Engineer: The target is an acetyltransferase domain protein from Bacillota.

Target sequence: MKNINEVQKLETKRILLRKLELQDLDNLFQVYSDPQTTTYVPREVHKTKDETRILLENMIETNKKRKSFIWSILLKENQKVIGTCGIWKQLHNSASLGAVIGPVYWGKGLIVEVLEEVIKFGFQELDLNRIEGRCDVRNIASERVMLKLKMTYEGTLRQNVIIDDRCCDSKVYSLLKDEYYKF

The starting design, a 67-residue minibinder: GSSVIDPLYNPFITAAEFEKEFLEVLKNAKTAEQLRDFAIEYGGFGLSQFVVMWRKNKRVREIVDSS

Co-folded model of the target and the binder:
Amino acid sequence: MKNINEVQKLETKRILLRKLELQDLDNLFQVYSDPQTTTYVPREVHKTKDETRILLENMIETNKKRKSFIWSILLKENQKVIGTCGIWKQLHNSASLGAVIGPVYWGKGLIVEVLEEVIKFGFQELDLNRIEGRCDVRNIASERVMLKLKMTYEGTLRQNVIIDDRCCDSKVYSLLKDEYYKF
Amino acid sequence: GSSVIDPLYNPFITAAEFEKEFLEVLKNAKTAEQLRDFAIEYGGFGLSQFVVMWRKNKRVREIVDSS
Repeated sequence: MKNINEVQKLETKRILLRKLELQDLDNLFQVYSDPQTTTYVPREVHKTKDETRILLENMIETNKKRKSFIWSILLKENQKVIGTCGIWKQLHNSASLGAVIGPVYWGKGLIVEVLEEVIKFGFQELDLNRIEGRCDVRNIASERVMLKLKMTYEGTLRQNVIIDDRCCDSKVYSLLKDEYYKF
Repeated sequence: GSSVIDPLYNPFITAAEFEKEFLEVLKNAKTAEQLRDFAIEYGGFGLSQFVVMWRKNKRVREIVDSS
């Protein structure tokens, strides 16, 4: 496994992925305080900038321990921080992926672009065996992202998460190392 | 719908269950690192729930803000 004290920069056509910095706080608060980003996830909307600061510090510290690899997402055109993405390590050389960007940036193919690069990092730099993603069954947009990433549907977990005091179903998708290198 | 993937990579813990276990860890915690080490076992969900515990609990704030 590669020794990484900090997450390395990654680049796509429109996006720079770089290490999280405390100066990202104002822009990240705009993302984490927007209630549209919590519709289908069991995360409370952030009401204060301090809440986002604590999360940012948590992510920075867990990156240092190599238990997560989380980046700030920047648009190249104006260097604006628009969200976060990353991989959280699991057992058996596996990991789960995720991303969130501000709603103004949805519908432009940016999440697929970002996660293609995150997946590449996971297989090429971390030598992962498997990467998975999950979404609420109602979250059609997130399911479409995972399909565009060539991930395979594994199943639906029934009533496995609580969102807004209701038990909700989740879909599980995955991509295996040998599938990634075949494409 | 939203174009957001927030991973749910611990399928069998609720916020209430997380809080109960977190409070047990808090009884002997001396550093923010000890609390984060517990939270990250539940991935991104755990790191987000850490923020909820920090908001709700003065001792969590004392430990975290002094670290």

Where does it sit?

Analyst: Its N-terminal loop lies by target A99, V100 and S142, while its second and third helices meet the target helix carrying I54, N58 and T62. Every structure here is computed, and every gain, loss or tie is an estimate rather than a measurement.

Engineer: What does V4Y/P7F/P11N do to the binder?

Analyst: It scores level with the start, which remains the running best. The tyrosine trades valine's contacts, including backbone hydrogen bonds to target N139 and S142, for target V41. Neither of the other new residues engages the target steadily.

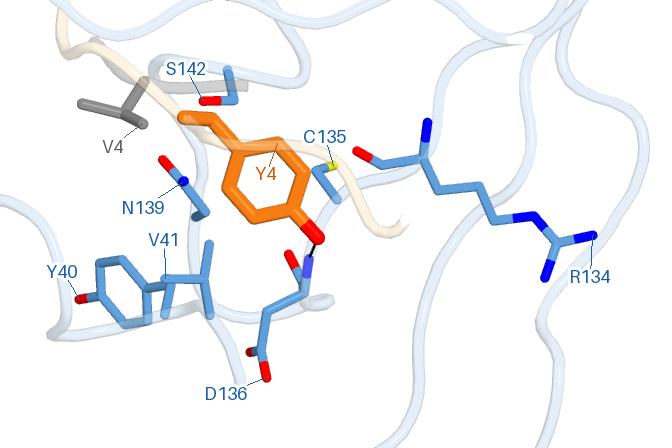
V4Y near target V41, N139 and S142, with the old side chain gray, the new one orange and target residues blue. Here and below, any dashes link polar atoms that lie close in one sampled model; a bond that most other predictions lack is treated as absent in the text.

Engineer: And S48E/F50N, in the third helix?

Analyst: That variant is far less likely to bind, by the model, and has no reliable placement. Serine lay against target R43, and phenylalanine against I54 and N58. A small polar asparagine probably cannot replace the ring's surface, though either edit could be responsible.

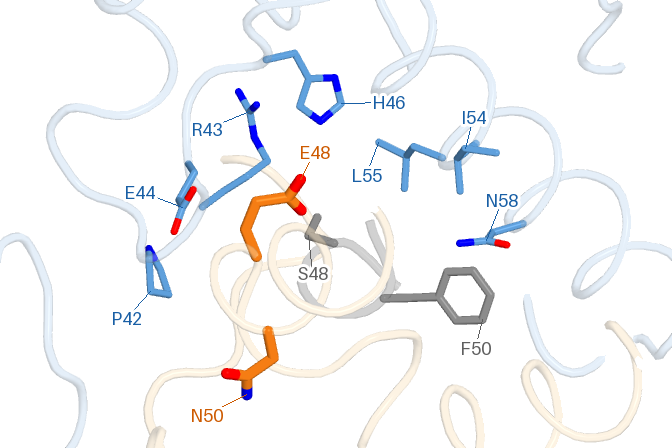
S48E/F50N laid onto the earlier pose, near target R43, I54 and N58.

Engineer: How about L8G/E33V/L47R?

Analyst: It falls far below the start, with its position uncertain. Binder E33 had a salt bridge to target K65, which valine cannot make. Binder L47 nestled against target N58, M59 and T62, where a long, charged arginine may fit poorly.

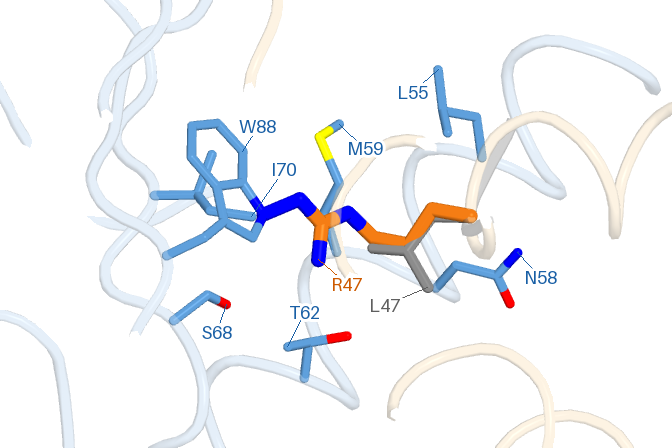
L47R with target N58, M59 and T62.

Engineer: What happens with D6Q/L47A/V51I?

Analyst: Predicted binding is much weaker, and the model cannot dock it convincingly. Alanine removes most of the leucine's side chain, while isoleucine adds bulk where valine met target E51, I54 and L55. Binder D6, which touched target V41, changes too, so the cause is unresolved.

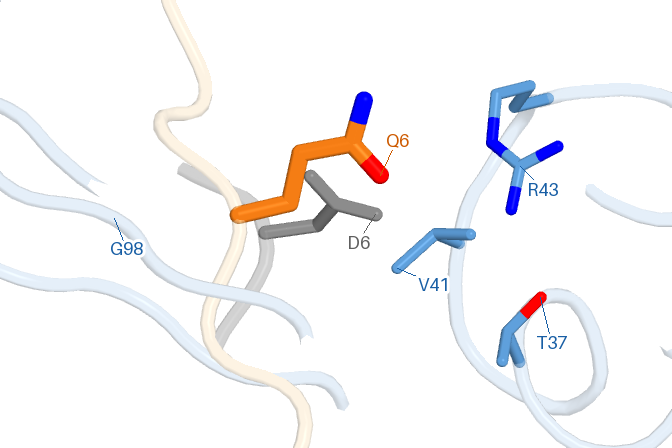
D6Q with target T37, V41 and R43.

Engineer: Then F45P/V51S?

Analyst: This scores far below the start. Proline gives up phenylalanine's contact with target P42. Serine hydrogen-bonds to the backbone of target E51 and L55, but the salt bridges from binder D37 and R55 to target K65 and E44 disappear. New polar bonds apparently do not offset the disrupted packing.

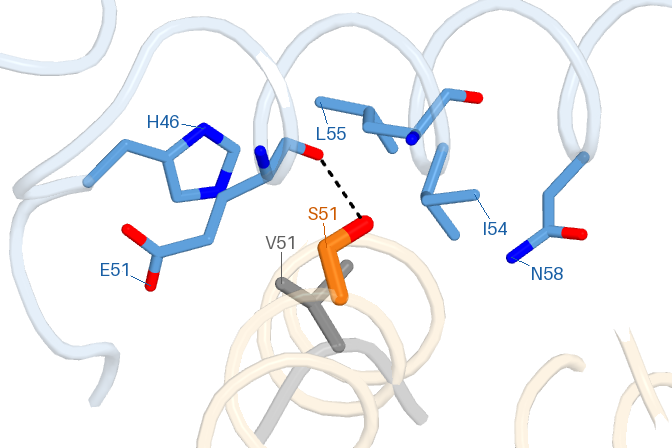
V51S with target E51, I54 and L55.

Engineer: Where does I5L/Y9P/W54Y land?

Analyst: Below the start. Leucine keeps the backbone pairing with target A99, and proline, like the old tyrosine, only grazes target R134. Binder Y54 hydrogen-bonds to target R53 but lacks tryptophan's contact with D50, so the smaller ring may contribute to the loss.

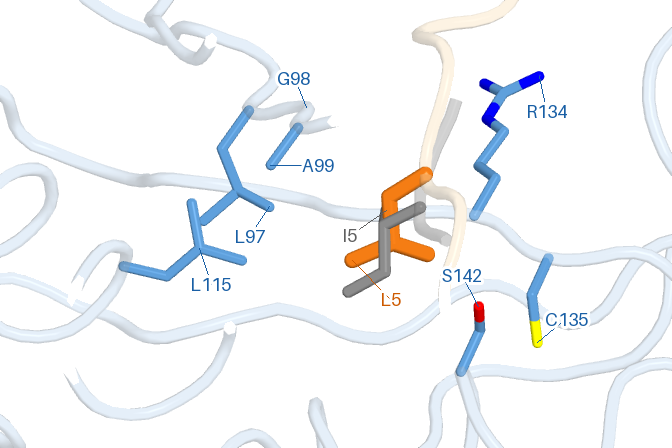
I5L with target L97, A99 and S142.

Engineer: What about Y9Q/F12K/G44P?

Analyst: It is predicted to bind more tightly and becomes the running best. Where tyrosine skimmed target R134, glutamine rests against it and hydrogen-bonds to S170 and the Y40 backbone, while its own backbone bonds to N160. Proline settles against target W88, which glycine hardly reached. Both are plausible contributors, whereas binder position 12 has no steady contact before or after. Binder R36 also gains a salt bridge to target E57.

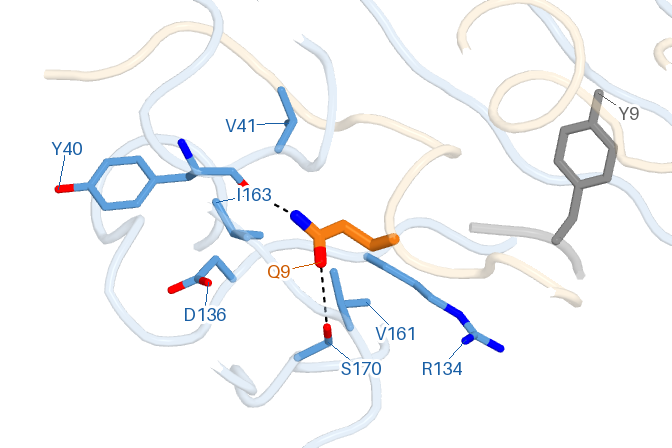
Y9Q with target Y40, R134 and S170, the old binder laid onto the new pose.

Engineer: On that background, D6L/R36N?

Analyst: The model makes it far less likely to bind. Leucine still touches target V41, and asparagine still hydrogen-bonds to target N58, but the bridge to E57 is gone. Binder S3, N10 and F45 also lose contacts, suggesting wider loosening.

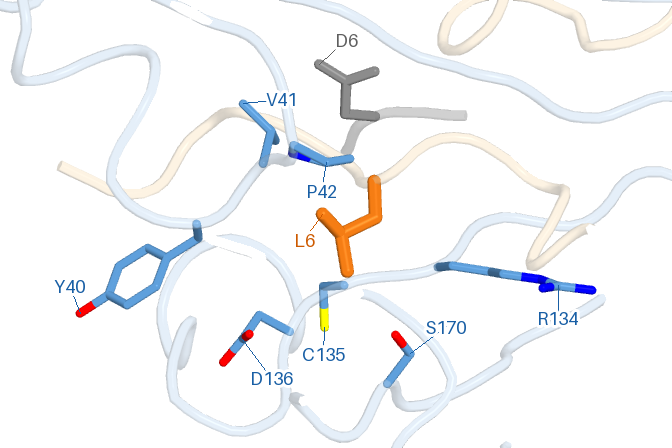
D6L with target Y40, V41 and P42.

Engineer: How does E33A/L47E fare?

Analyst: It scores below the running best. Alanine drops the bridge to target K65. Glutamate hydrogen-bonds to target T62 and W88 but loses leucine's contact with M59, and partly burying a charge there is probably costly.

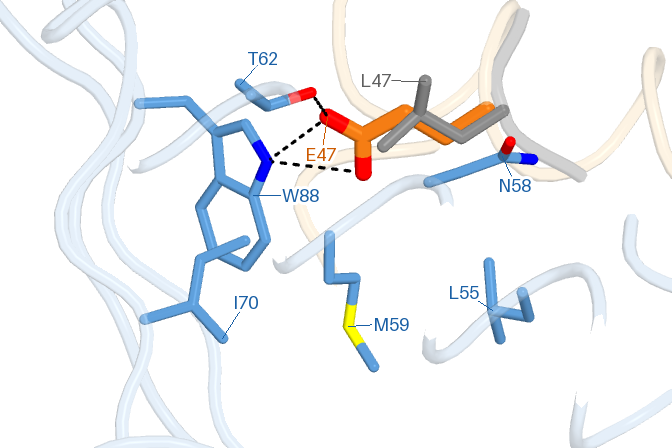
L47E with target M59, T62 and W88.

Engineer: And E33N/I40V/D65Y?

Analyst: Predicted binding is essentially unchanged, so the edits are not kept. Asparagine gives up the target K65 bridge but turns a like-charge encounter with E61 into a hydrogen bond. Valine still reaches target T62 and K67. The bridges from binder D65 to target R53 and binder R36 to target E57 also vanish, so some charge pairs look dispensable.

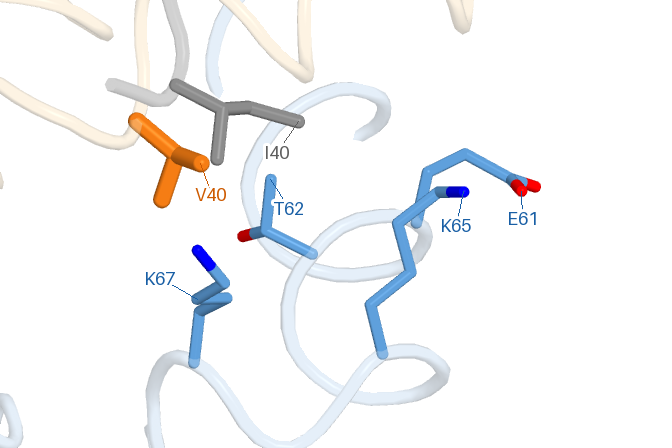
I40V with target E61, T62, K65 and K67.

Engineer: What comes of I5N/F50N/V52N?

Analyst: A much lower score than the running best, and a shifted pose. Binder N5 loses isoleucine's contacts with target L97, V145 and M146, along with the A99 pairing. Binder N50 leaves target I54 and only brushes N58, while position 52 stays marginal. Putting amides on those nonpolar patches is the likely problem.

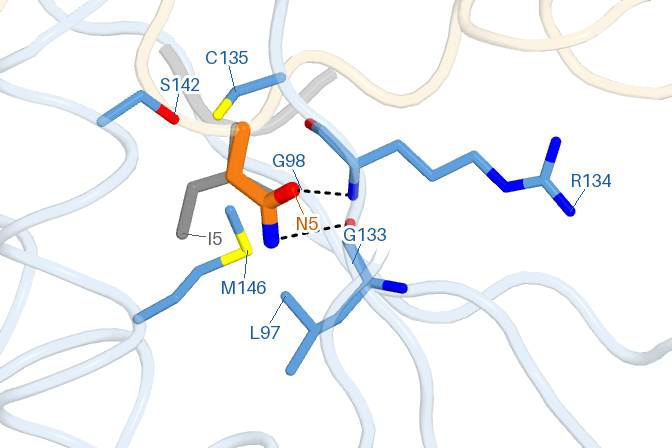
I5N with target L97, S142 and M146.

Engineer: How does V4T/I5V compare?

Analyst: It ties with the running best, which stands. Threonine, shaped like valine, stays against target V100. The new valine keeps the A99 pairing and the nonpolar contacts, also touching target L115, so a smaller hydrophobic residue seems adequate.

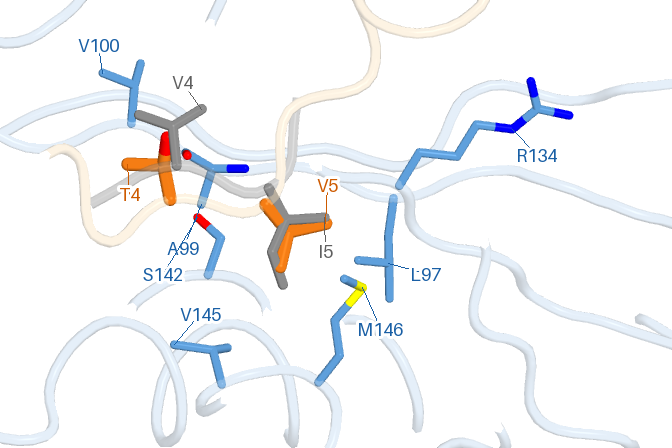
V4T/I5V with target A99, V100, V145 and M146.

Engineer: And S3G/I5L/P7F?

Analyst: It is about as likely to bind, by the model, and is not carried forward. Glycine loosens contact with target W106, leucine preserves the A99 pairing, and phenylalanine lies along target L97 and G98, where proline had touched W88. This hints that I5L alone does not explain the earlier drop.

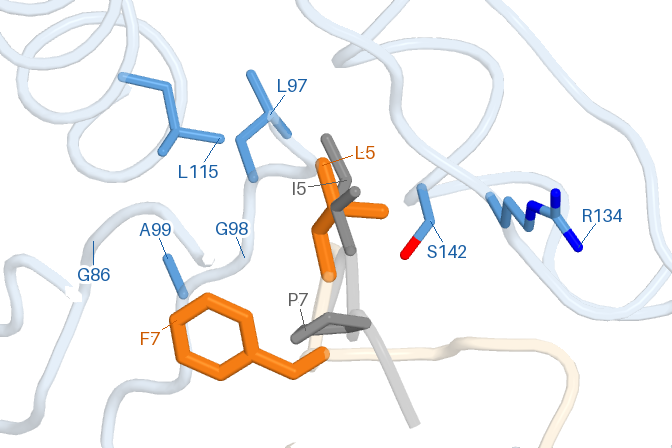
I5L/P7F with target L97, G98 and A99.

Engineer: What does L8S/S48D do?

Analyst: It scores above the running best and replaces it. Serine relinquishes most of leucine's contact with target V41, P42 and R43. Aspartate now lies against R43, which the old serine only grazed. Opposite charges may help, although no salt bridge is predicted. Binder S2 also gains backbone hydrogen bonds to target N139 and S142, so the credit cannot be assigned to one edit.

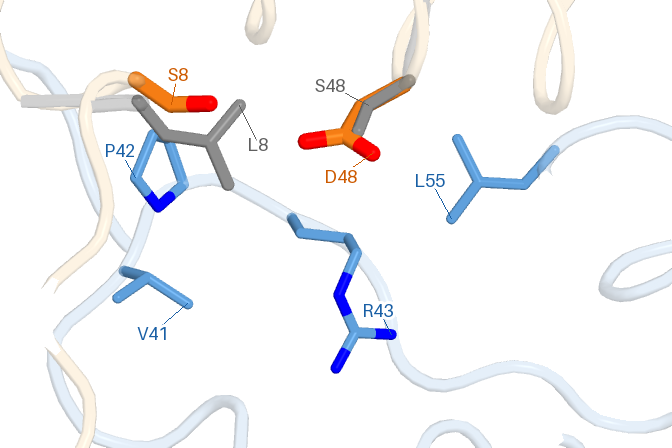
L8S/S48D with target V41, P42 and R43.

Engineer: From there, R36F/V51I?

Analyst: It is predicted to bind far more weakly. Phenylalanine cannot make arginine's bridge to target E57 or its hydrogen bond to N58. Isoleucine keeps valine's neighbours, but binder L47 loses target M59, perhaps because the extra bulk displaces the helix.

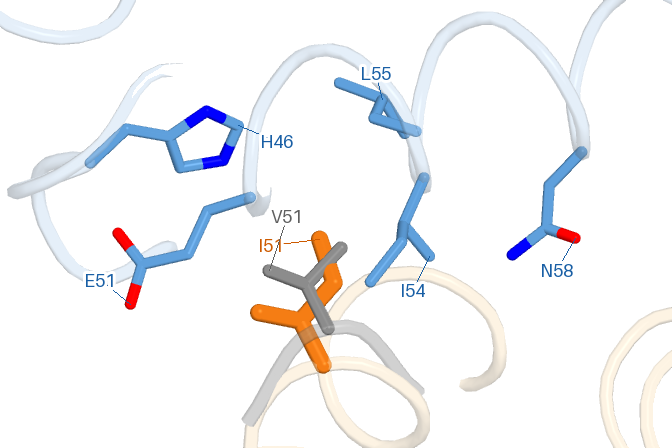
V51I with target E51, I54 and L55.

Engineer: And E41D/F50V?

Analyst: This lands far below the running best. The shorter aspartate loses the salt bridge to target K67, and valine no longer reaches target I54. Both edits keep the general chemistry but seem to lack the reach.

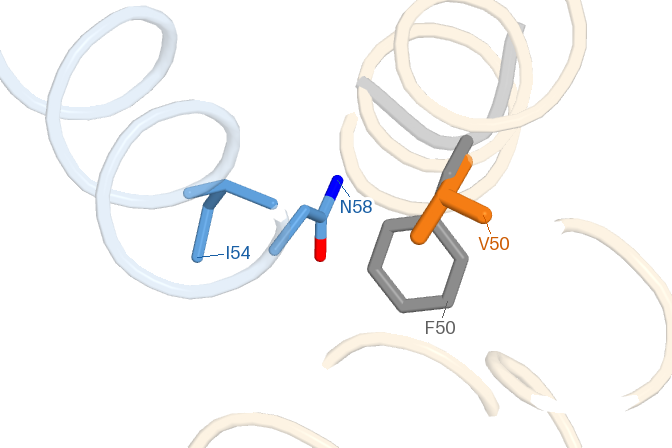
F50V with target I54 and N58.

Engineer: Which design is best overall?

Analyst: The one carrying L8S/Y9Q/F12K/G44P/S48D. It scores far above the start, and its interface is predicted with confidence.

Final sequence: GSSVIDPSQNPKITAAEFEKEFLEVLKNAKTAEQLRDFAIEYGPFGLDQFVVMWRKNKRVREIVDSS

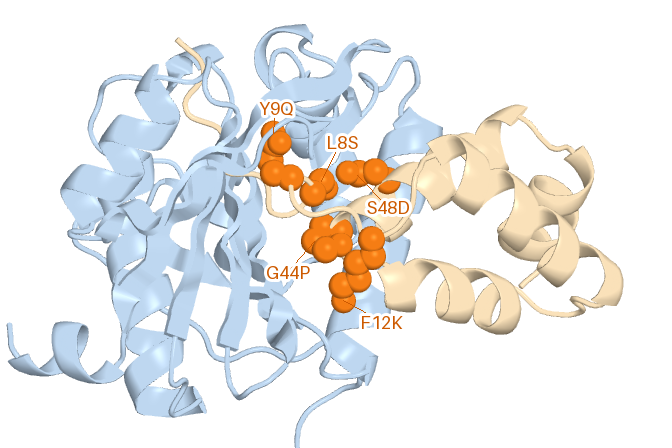
The final complex, with the target pale blue, the binder pale orange and side chains that differ from the start as orange spheres.

Engineer: So what does this target want from a binder?

Analyst: The predictions favor a nonpolar third-helix face: binder L47 against target M59 and T62, aromatic F50 over I54, and compact V51 by L55, with F45 and W54 flanking them. Every variant altering these scores lower, though always with other edits present.

In the binder's loop, they favor a hydrophobic residue at position 5, backbone-paired with target A99, and hydrogen-bonding Q9 near target S170. Binder P44 against target W88 and D48 beside R43 accompany the gains, as does the small S8. Long charged side chains appear to suit binder R36, by target E57 and N58, and binder E41, by target K67. Binder positions 3, 4, 7, 33 and 65 look more forgiving.

The predictions argue against polar or charged residues at binder positions 5, 47 and 50, resizing V51, and shortening side chains that only just reach their partners.